Sequence changes in a minibinder designed against a Post-SET domain-containing protein

The target was a Post-SET domain-containing protein, modelled with this sequence: MTVEQVPHWAQPSHPNFITIKTYKEGSFSKYASASNPVSANTVVADFSAATPASEKAYSSVQVSETDHIELNSDLLYANHSCNPNVVFDTDKGEVRTVRNIQEGEPITFNYLSTEWDMAQAFKCECGSDNCLGEIQGARYVPTKVLSGQFINSHIRRLQEKRDAAAGKA

The starting binder was: QSKLEKAVKKLAKKVIEEFKESREEGISARQFRANFLLAINEGDSEILKIIEEVADEYGLSDEEKERLVQETIKEVEKEIEEIENN

Co-folded model of the target and the binder:
Amino acid sequence: MTVEQVPHWAQPSHPNFITIKTYKEGSFSKYASASNPVSANTVVADFSAATPASEKAYSSVQVSETDHIELNSDLLYANHSCNPNVVFDTDKGEVRTVRNIQEGEPITFNYLSTEWDMAQAFKCECGSDNCLGEIQGARYVPTKVLSGQFINSHIRRLQEKRDAAAGKA
Amino acid sequence: QSKLEKAVKKLAKKVIEEFKESREEGISARQFRANFLLAINEGDSEILKIIEEVADEYGLSDEEKERLVQETIKEVEKEIEEIENN
């Protein structure tokens, strides 16, 4: 019997939606893939296992202008895409598909829809036509650029505050 | 410290090789950093195996092995940042 990874939560946490995969055998680097086909506009998960995070981190999700959570589930493995297949709706506390998802497809959300000012930027290689190239948080993206996408209410409020402050300068 | 410094470089090299391969497969630097720290904190068998192999190669004590892990985390974070900024 091979020794399996044992996170502090019961894995799989979402067996009907998330299968954890690696890009090759023996890798510790993992990602979330869809276990089954899922139709658009389907609620596929909630945040019931989440706990407050004391500060923002690479593992946390921002849920208000100031608060962050640790997901404590396989949702942690969802990667970023500028053209995602799910949204993390922090007001409703749910993950919902925004297009049809095929089995085996990587599960992605737009990190800018939750994260205002990330601790560390990264280069995005999602390959979408609307790829922003570098992801550091919604703070660094003009409101207009994100206006056609789902963003959480706390991001919209922060955009409004930033834009009002810039008008006063 | 020479043997610990060498072990840190060796382990970091193995982790960075994984990062580069993961990136080619579409896994972002943010996701990789999360995977790496999760693997360490939750005791993933693959990362533990790599750590033990390096620790054994350089004859590290249990205390030195803990330092190996912590210093490798810092080194990997530095190297990923350098890669992402170039």
């Amino acid at each position: 019997m091979t020794v399996e990874q044992v996170p502090h939560w019961a894995q799989p946490s979402h067996p009907n939606f998330i299968t954890i995969k690696t890009y090759k055998e023996g890798s510790f680097s993992k990602y979330a893939s869809a276990s089954n086909p899922v139709s658009a506009n389907t609620v596929v998960a909630d945040f019931s296992a989440a706990t407050p995070a004391s500060e923002k981190a690479y593992s946390s999700v921002q849920v208000s202008e100031t608060d962050h959570i640790e997901l404590n589930s396989d949702l942690l493995y969802a990667n970023h895409s500028c053209n995602p297949n799910v949204v993390f709706d922090t007001d409703k506390g749910e993950v919902r598909t925004v297009r049809n998802i095929q089995e085996g497809e990587p599960i992605t959300f737009n990190y800018l829809s939750t994260e205002w000012d990330m601790a560390q930027a990264f280069k995005c290689e999602c390959g979408s036509d609307n790829c922003l190239g570098e992801i550091q948080g919604a703070r660094y993206v003009p409101t207009k650029v994100l206006s056609g996408q789902f963003i959480n209410s706390h991001i919209r409020r922060l955009q409004e505050k930033r834009d009002a402050a810039a008008g006063k300068a | 410290q020479s043997k610990l410094e060498k072990a840190v470089k060796k382990l970091a090299k193995k982790v960075i090789e994984e990062f580069k391969e993961s990136r080619e497969e579409g896994i972002s630097a943010r996701q990789f950093r999360a995977n790496f720290l999760l693997a360490i904190n939750e005791g993933d068998s693959e990362i533990l195996k790599i750590i033990e192999e390096v620790a054994d190669e350089y004859g590290l004590s249990d205390e030195e092995k803990e330092r190996l892990v912590q210093e490798t985390i810092k080194e990997v974070e530095k190297e990923i940042e350098e890669i992402e900024n170039n």

All structures and outcomes described here were computational predictions, and none was measured in an experiment.

The first variant carried R30F in helix 2 of the binder, where the arginine had hydrogen-bonded to the backbone of target S60 and lain against Y111, M118 and F122. Predicted binding was essentially unchanged, and the starting design remained the running best. The phenylalanine lost the hydrogen bond but kept the other partners, suggesting that a nonpolar side chain could serve here.

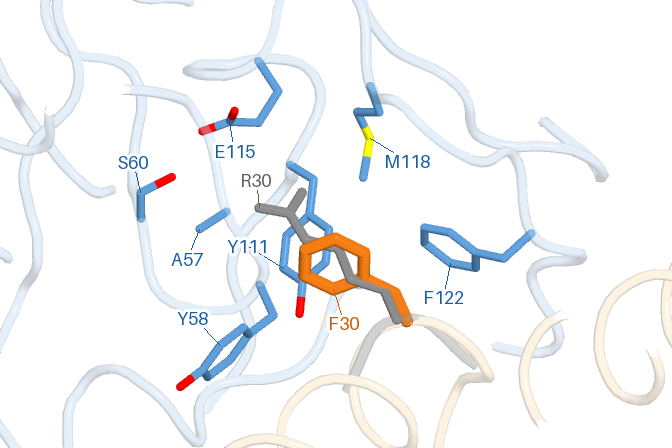
R30F near target S60, Y111, M118 and F122, with the old side chain in gray, the new one in orange and target residues in blue. Each close-up shows one of several predicted models, with close polar atoms joined by dashes; a bond that most other predictions lack is treated as absent in the text.

In helix 4, E77P replaced a glutamate that hydrogen-bonded to target Q120. The change was computed to be neutral and was not kept. The proline only grazed Q120, so that bond appeared dispensable.

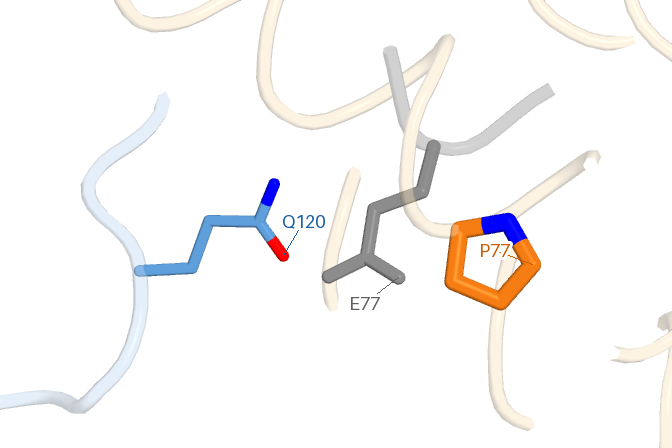
E77P beside target Q120.

The next variant combined S22R in helix 1 with A39L and E42F in helix 2. Binder S22 had contacted target Y23 and S29, A39 had rested on target F28, and E42 had met target P7 and hydrogen-bonded to H8. Predicted binding was far weaker, and the changes were discarded. The binder could not be placed reliably. Larger side chains may have crowded the interface, although no single change could be blamed.

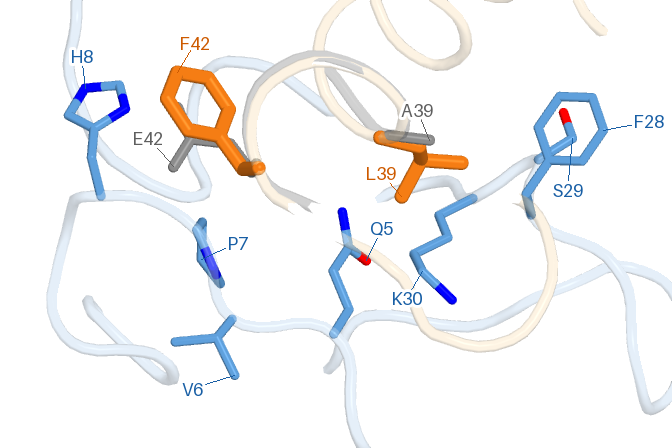
E42F and A39L, with the variant superimposed on the earlier design's pose, near target P7, H8 and F28.

E21V, in helix 1, removed a glutamate that formed a salt bridge with target K24 and a hydrogen bond with Y23. This variant was predicted to bind about as tightly as the running best and was set aside. The valine still touched Y23, and new contacts elsewhere, including a hydrogen bond from binder E18 to the backbone of target F28, may have offset the losses.

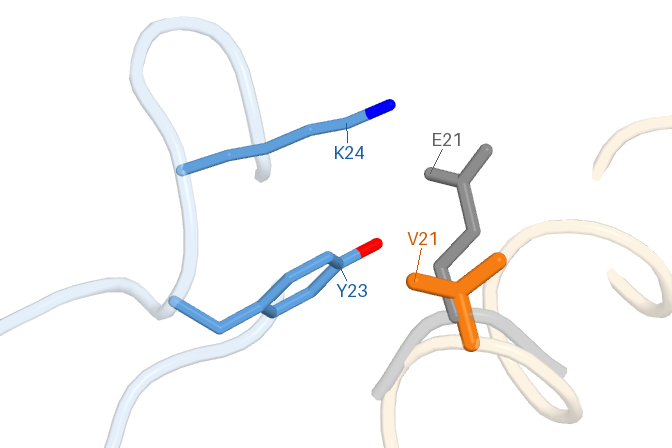
E21V with target Y23 and K24.

L37M exchanged a helix 2 leucine that leaned on target Y58. Predicted affinity hardly moved, so the leucine stayed. Methionine reached the same tyrosine, implying that either hydrophobic side chain could cover the ring.

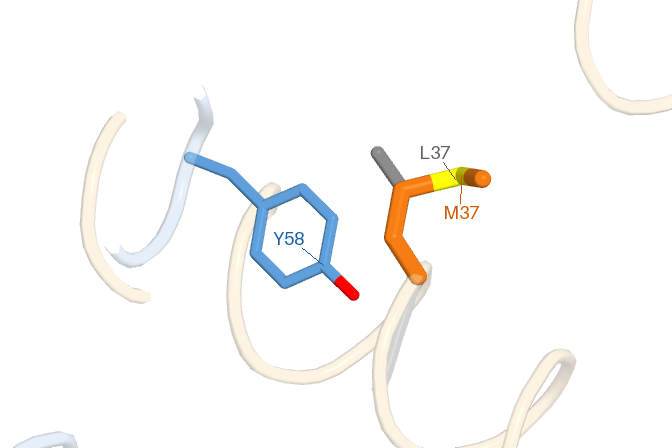
L37M next to target Y58.

E18S in helix 1 was tested together with R33D and F36V in helix 2. Binder E18 had hydrogen-bonded to target Y23 and S27, R33 had done so to target Q120, and both E18 and F36 had touched target F28. The combination was predicted to destabilize the complex greatly and was dropped. With no dependable bound arrangement, the cause was uncertain. Shorter side chains may have uncovered F28, or aspartate may have suited position 33 poorly.

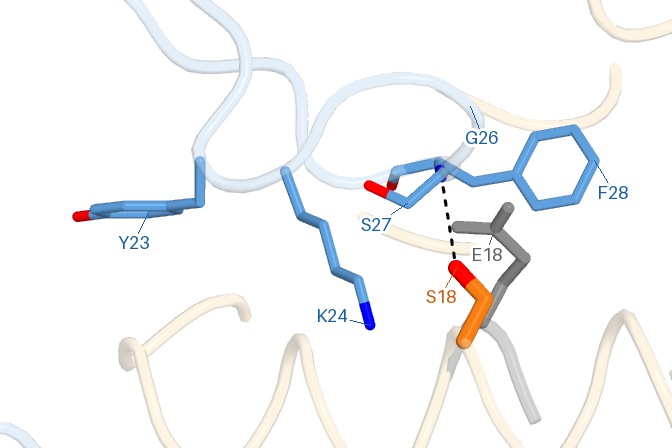
E18S among target Y23, S27 and F28.

E25L altered a helix 1 glutamate lying against target Y23. Predicted binding was stronger, and this variant became the running best. The leucine kept the same partner, probably offering the aromatic ring a more suitable surface without the cost of partly burying a charge. Binder E18 also traded its hydrogen bond to the Y23 side chain for bonds to the backbone of target F28 and S29.

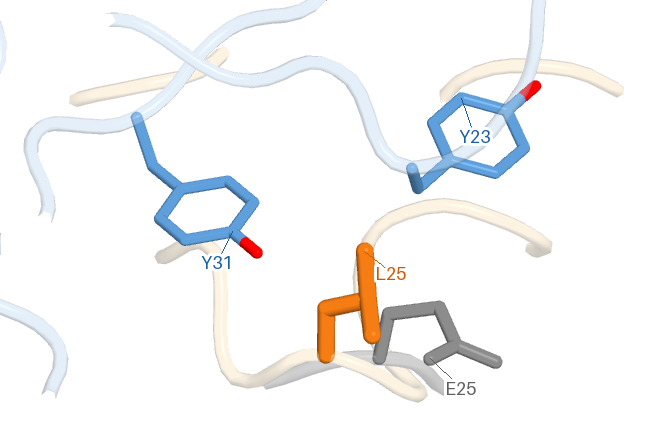
E25L with target Y23 and Y31.

On that background, S22D replaced the helix 1 serine touching target Y23. The change was computed to be unfavorable and was rejected. The aspartate hydrogen-bonded to target S29, but it left Y23, as did binder E18 and E21. A negative charge was apparently a poor match beside this ring.

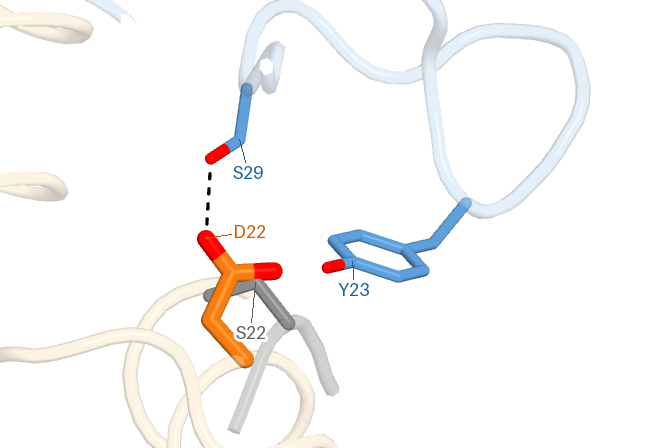
S22D near target Y23 and S29.

In helix 2, F32I replaced a phenylalanine seated against target F28 and S29. The variant was predicted to bind more weakly, and F32 was retained. The isoleucine had no consistent partner on the target, and binder R30 and Q31 lost hydrogen bonds to the target backbone. The shorter, branched side chain probably lacked the reach of the ring.

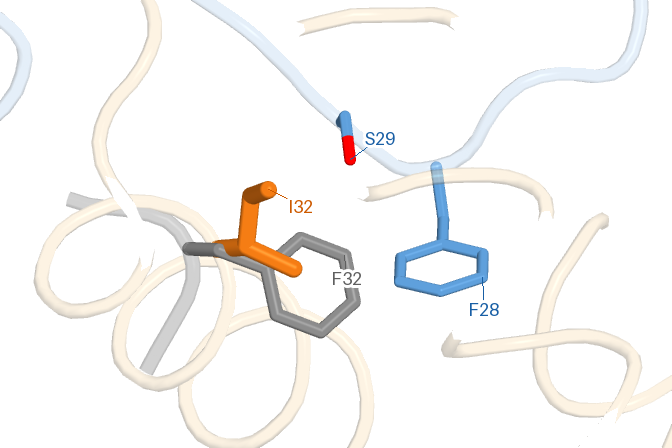
F32I beside target F28 and S29.

Another variant joined E18R and E21D in helix 1 to D44E in the loop after helix 2. Binder E18 had hydrogen-bonded along target S27, F28 and S29, E21 had engaged target Y23 and K24, and D44 had paired with target K30. Weaker binding was predicted, leaving the running best in place. D21 and E44 preserved the salt bridges to the lysines, but R18 hydrogen-bonded only to the backbone of target G26, and positions 18 and 21 both lost Y23. These losses were a plausible cause, though the changes were not separated.

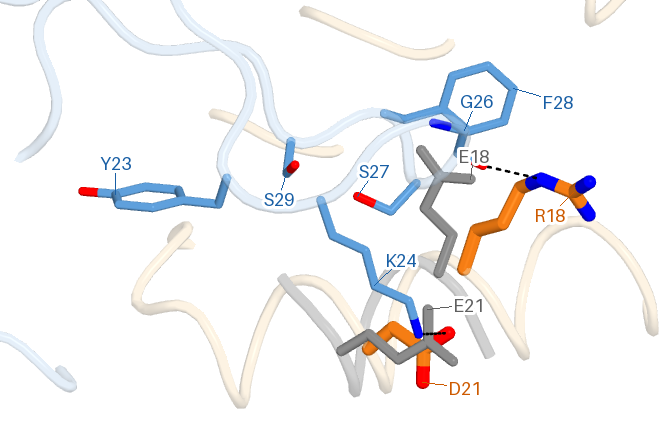
E18R and E21D with target Y23, K24, G26, S27, F28 and S29.

E46P put proline early in helix 3, where the glutamate had touched target G26. It made no appreciable difference to predicted binding and was not adopted. The contact with G26 persisted, and the tolerance may have reflected how readily proline fits the first turn of a helix.

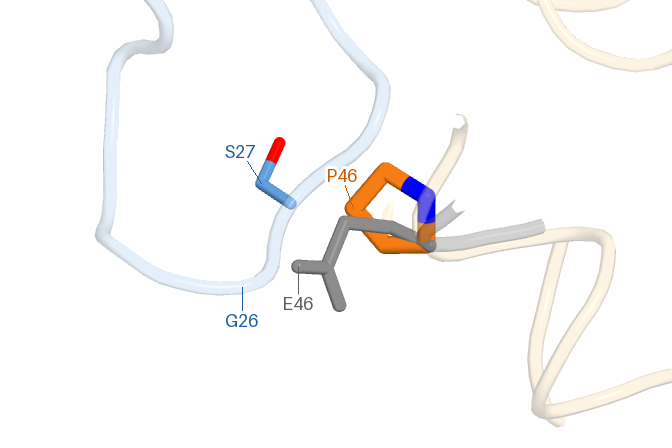
E46P, with the old binder superimposed on the new pose, near target G26 and S27.

F32Y added a hydroxyl to the helix 2 ring that met target F28 and S29. This was predicted to destabilize the complex and was not carried forward. The tyrosine kept the same partners, so the contacts did not explain the result. Burial of the hydroxyl without a hydrogen-bonding partner was one possibility.

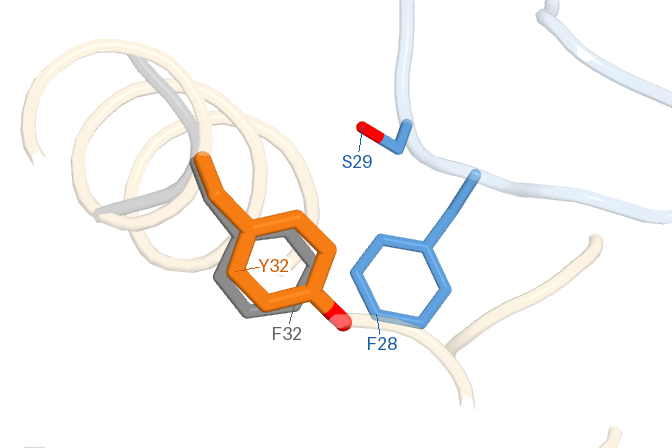
F32Y beside target F28 and S29.

R33L replaced the helix 2 arginine that lay along target Q120 and hydrogen-bonded to it. The variant was predicted to bind far more tightly and became the running best, now carrying E25L and R33L. The leucine touched target Y58 as well as Q120, while binder E77 gained a hydrogen bond to Y58 and binder A34 reached target S59. A compact nonpolar side chain probably let the binder settle more closely around Y58.

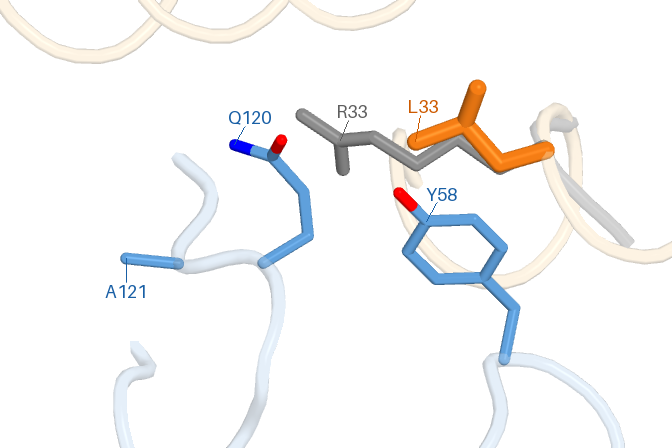
R33L among target Y58, Q120 and A121.

E18M, N35E and E81Q were then introduced in helices 1, 2 and 4. Binder E18 had hydrogen-bonded to target Y23, S27 and F28, N35 had bonded to target S29 and the K30 backbone, and E81 had only brushed target Q120. Together they were computed to be unfavorable, and none was kept. E35 preserved its hydrogen bonds and Q81 stayed peripheral, whereas M18 retained only a nonpolar contact with F28. The salt bridge from binder D44 to target K30 also disappeared. The lost polar contacts may have been responsible, but the individual effects were unresolved.

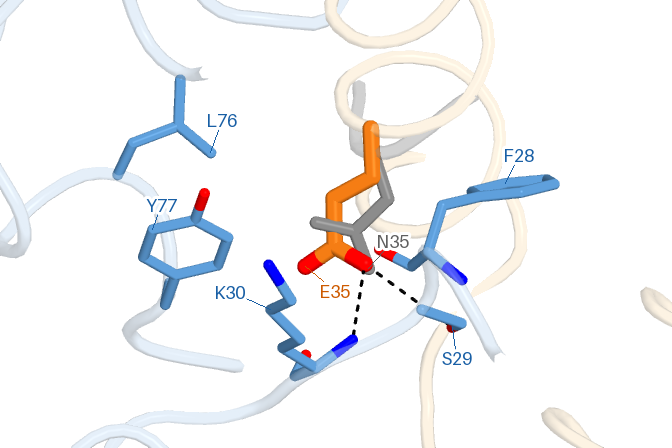
N35E with target S29, K30 and Y77.

S22M, R30V and S45V were combined across helices 1, 2 and 3. Binder S22 had touched target Y23, and S45 had lacked a regular partner. Binder R30 had lain among target Y58, Y111, M118 and F122, with hydrogen bonds to the target backbone and a salt bridge to E115. Predicted binding was stronger, making this the running best. M22 spanned target Y23, K24 and S29, and V45 reached target E4. V30 gave up the polar bonds but kept the hydrophobic neighbors and added target Q120. Broader nonpolar contact was a likely reason, although the gain could be assigned only to the set.

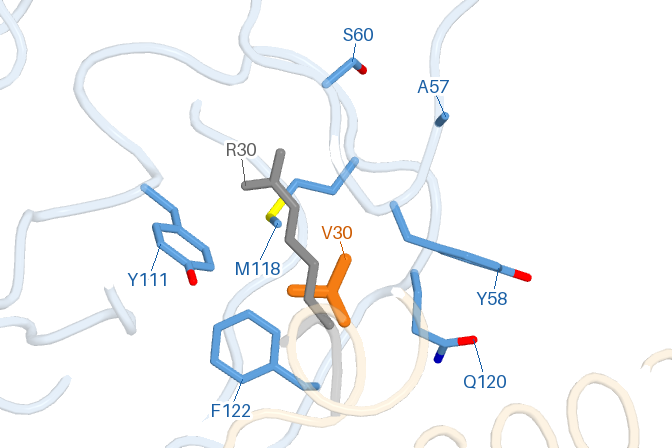
R30V among target Y58, Y111, M118, Q120 and F122.

I47L changed a helix 3 isoleucine resting on target F28. The computed stability of the complex was much the same, and the isoleucine was kept. Leucine maintained the contact, suggesting that the branching of this side chain mattered little.

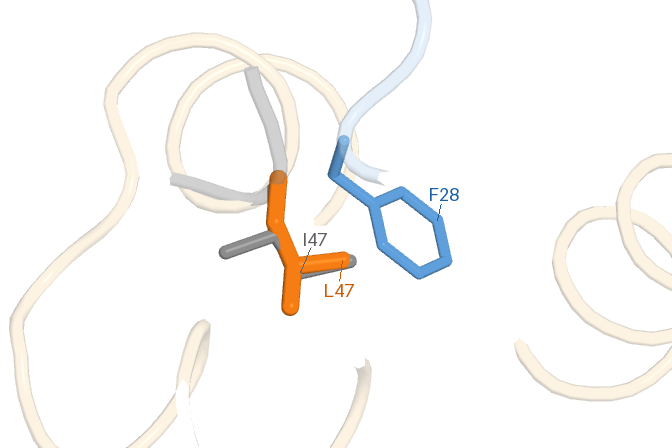
I47L next to target F28.

The overall best design carried S22M, E25L, R30V, R33L and S45V and was predicted to bind far more tightly than the start, with a confidently modelled interface. Its sequence was: QSKLEKAVKKLAKKVIEEFKEMRELGISAVQFLANFLLAINEGDVEILKIIEEVADEYGLSDEEKERLVQETIKEVEKEIEEIENN

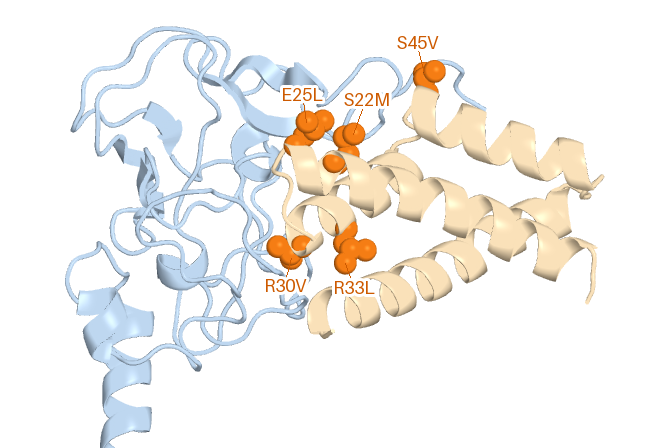
The final complex, with the target in pale blue, the binder in pale orange and side chains that differ from the start as orange spheres.

Taken together, the predictions favored nonpolar side chains against the target's aromatic residues. The clearest evidence came from leucine at binder position 33, against target Y58, and at position 25, against target Y23. Methionine at 22 and valines at 30 and 45 were favored as a group. Binder F32, F36, A39 and I47 surrounded target F28, and position 32 preferred phenylalanine to both isoleucine and tyrosine. Positions 37 and 47 accepted similar hydrophobic replacements.

The favored interface also retained polar links from binder E18 to target S27 through S29, from binder Q31 and N35 to the target backbone, from binder E42 to target H8, and from binder D44 to target K30, although none of these positions was changed alone. The original polar bonds at binder positions 21, 30 and 77 could be given up at little predicted cost. The predictions argued against aspartate at 22 and, less directly, against replacing E18, since every combination that did so had weaker computed binding. The largest predicted losses followed enlarging positions 22, 39 and 42 together, or shortening 18 and 36 while making 33 acidic.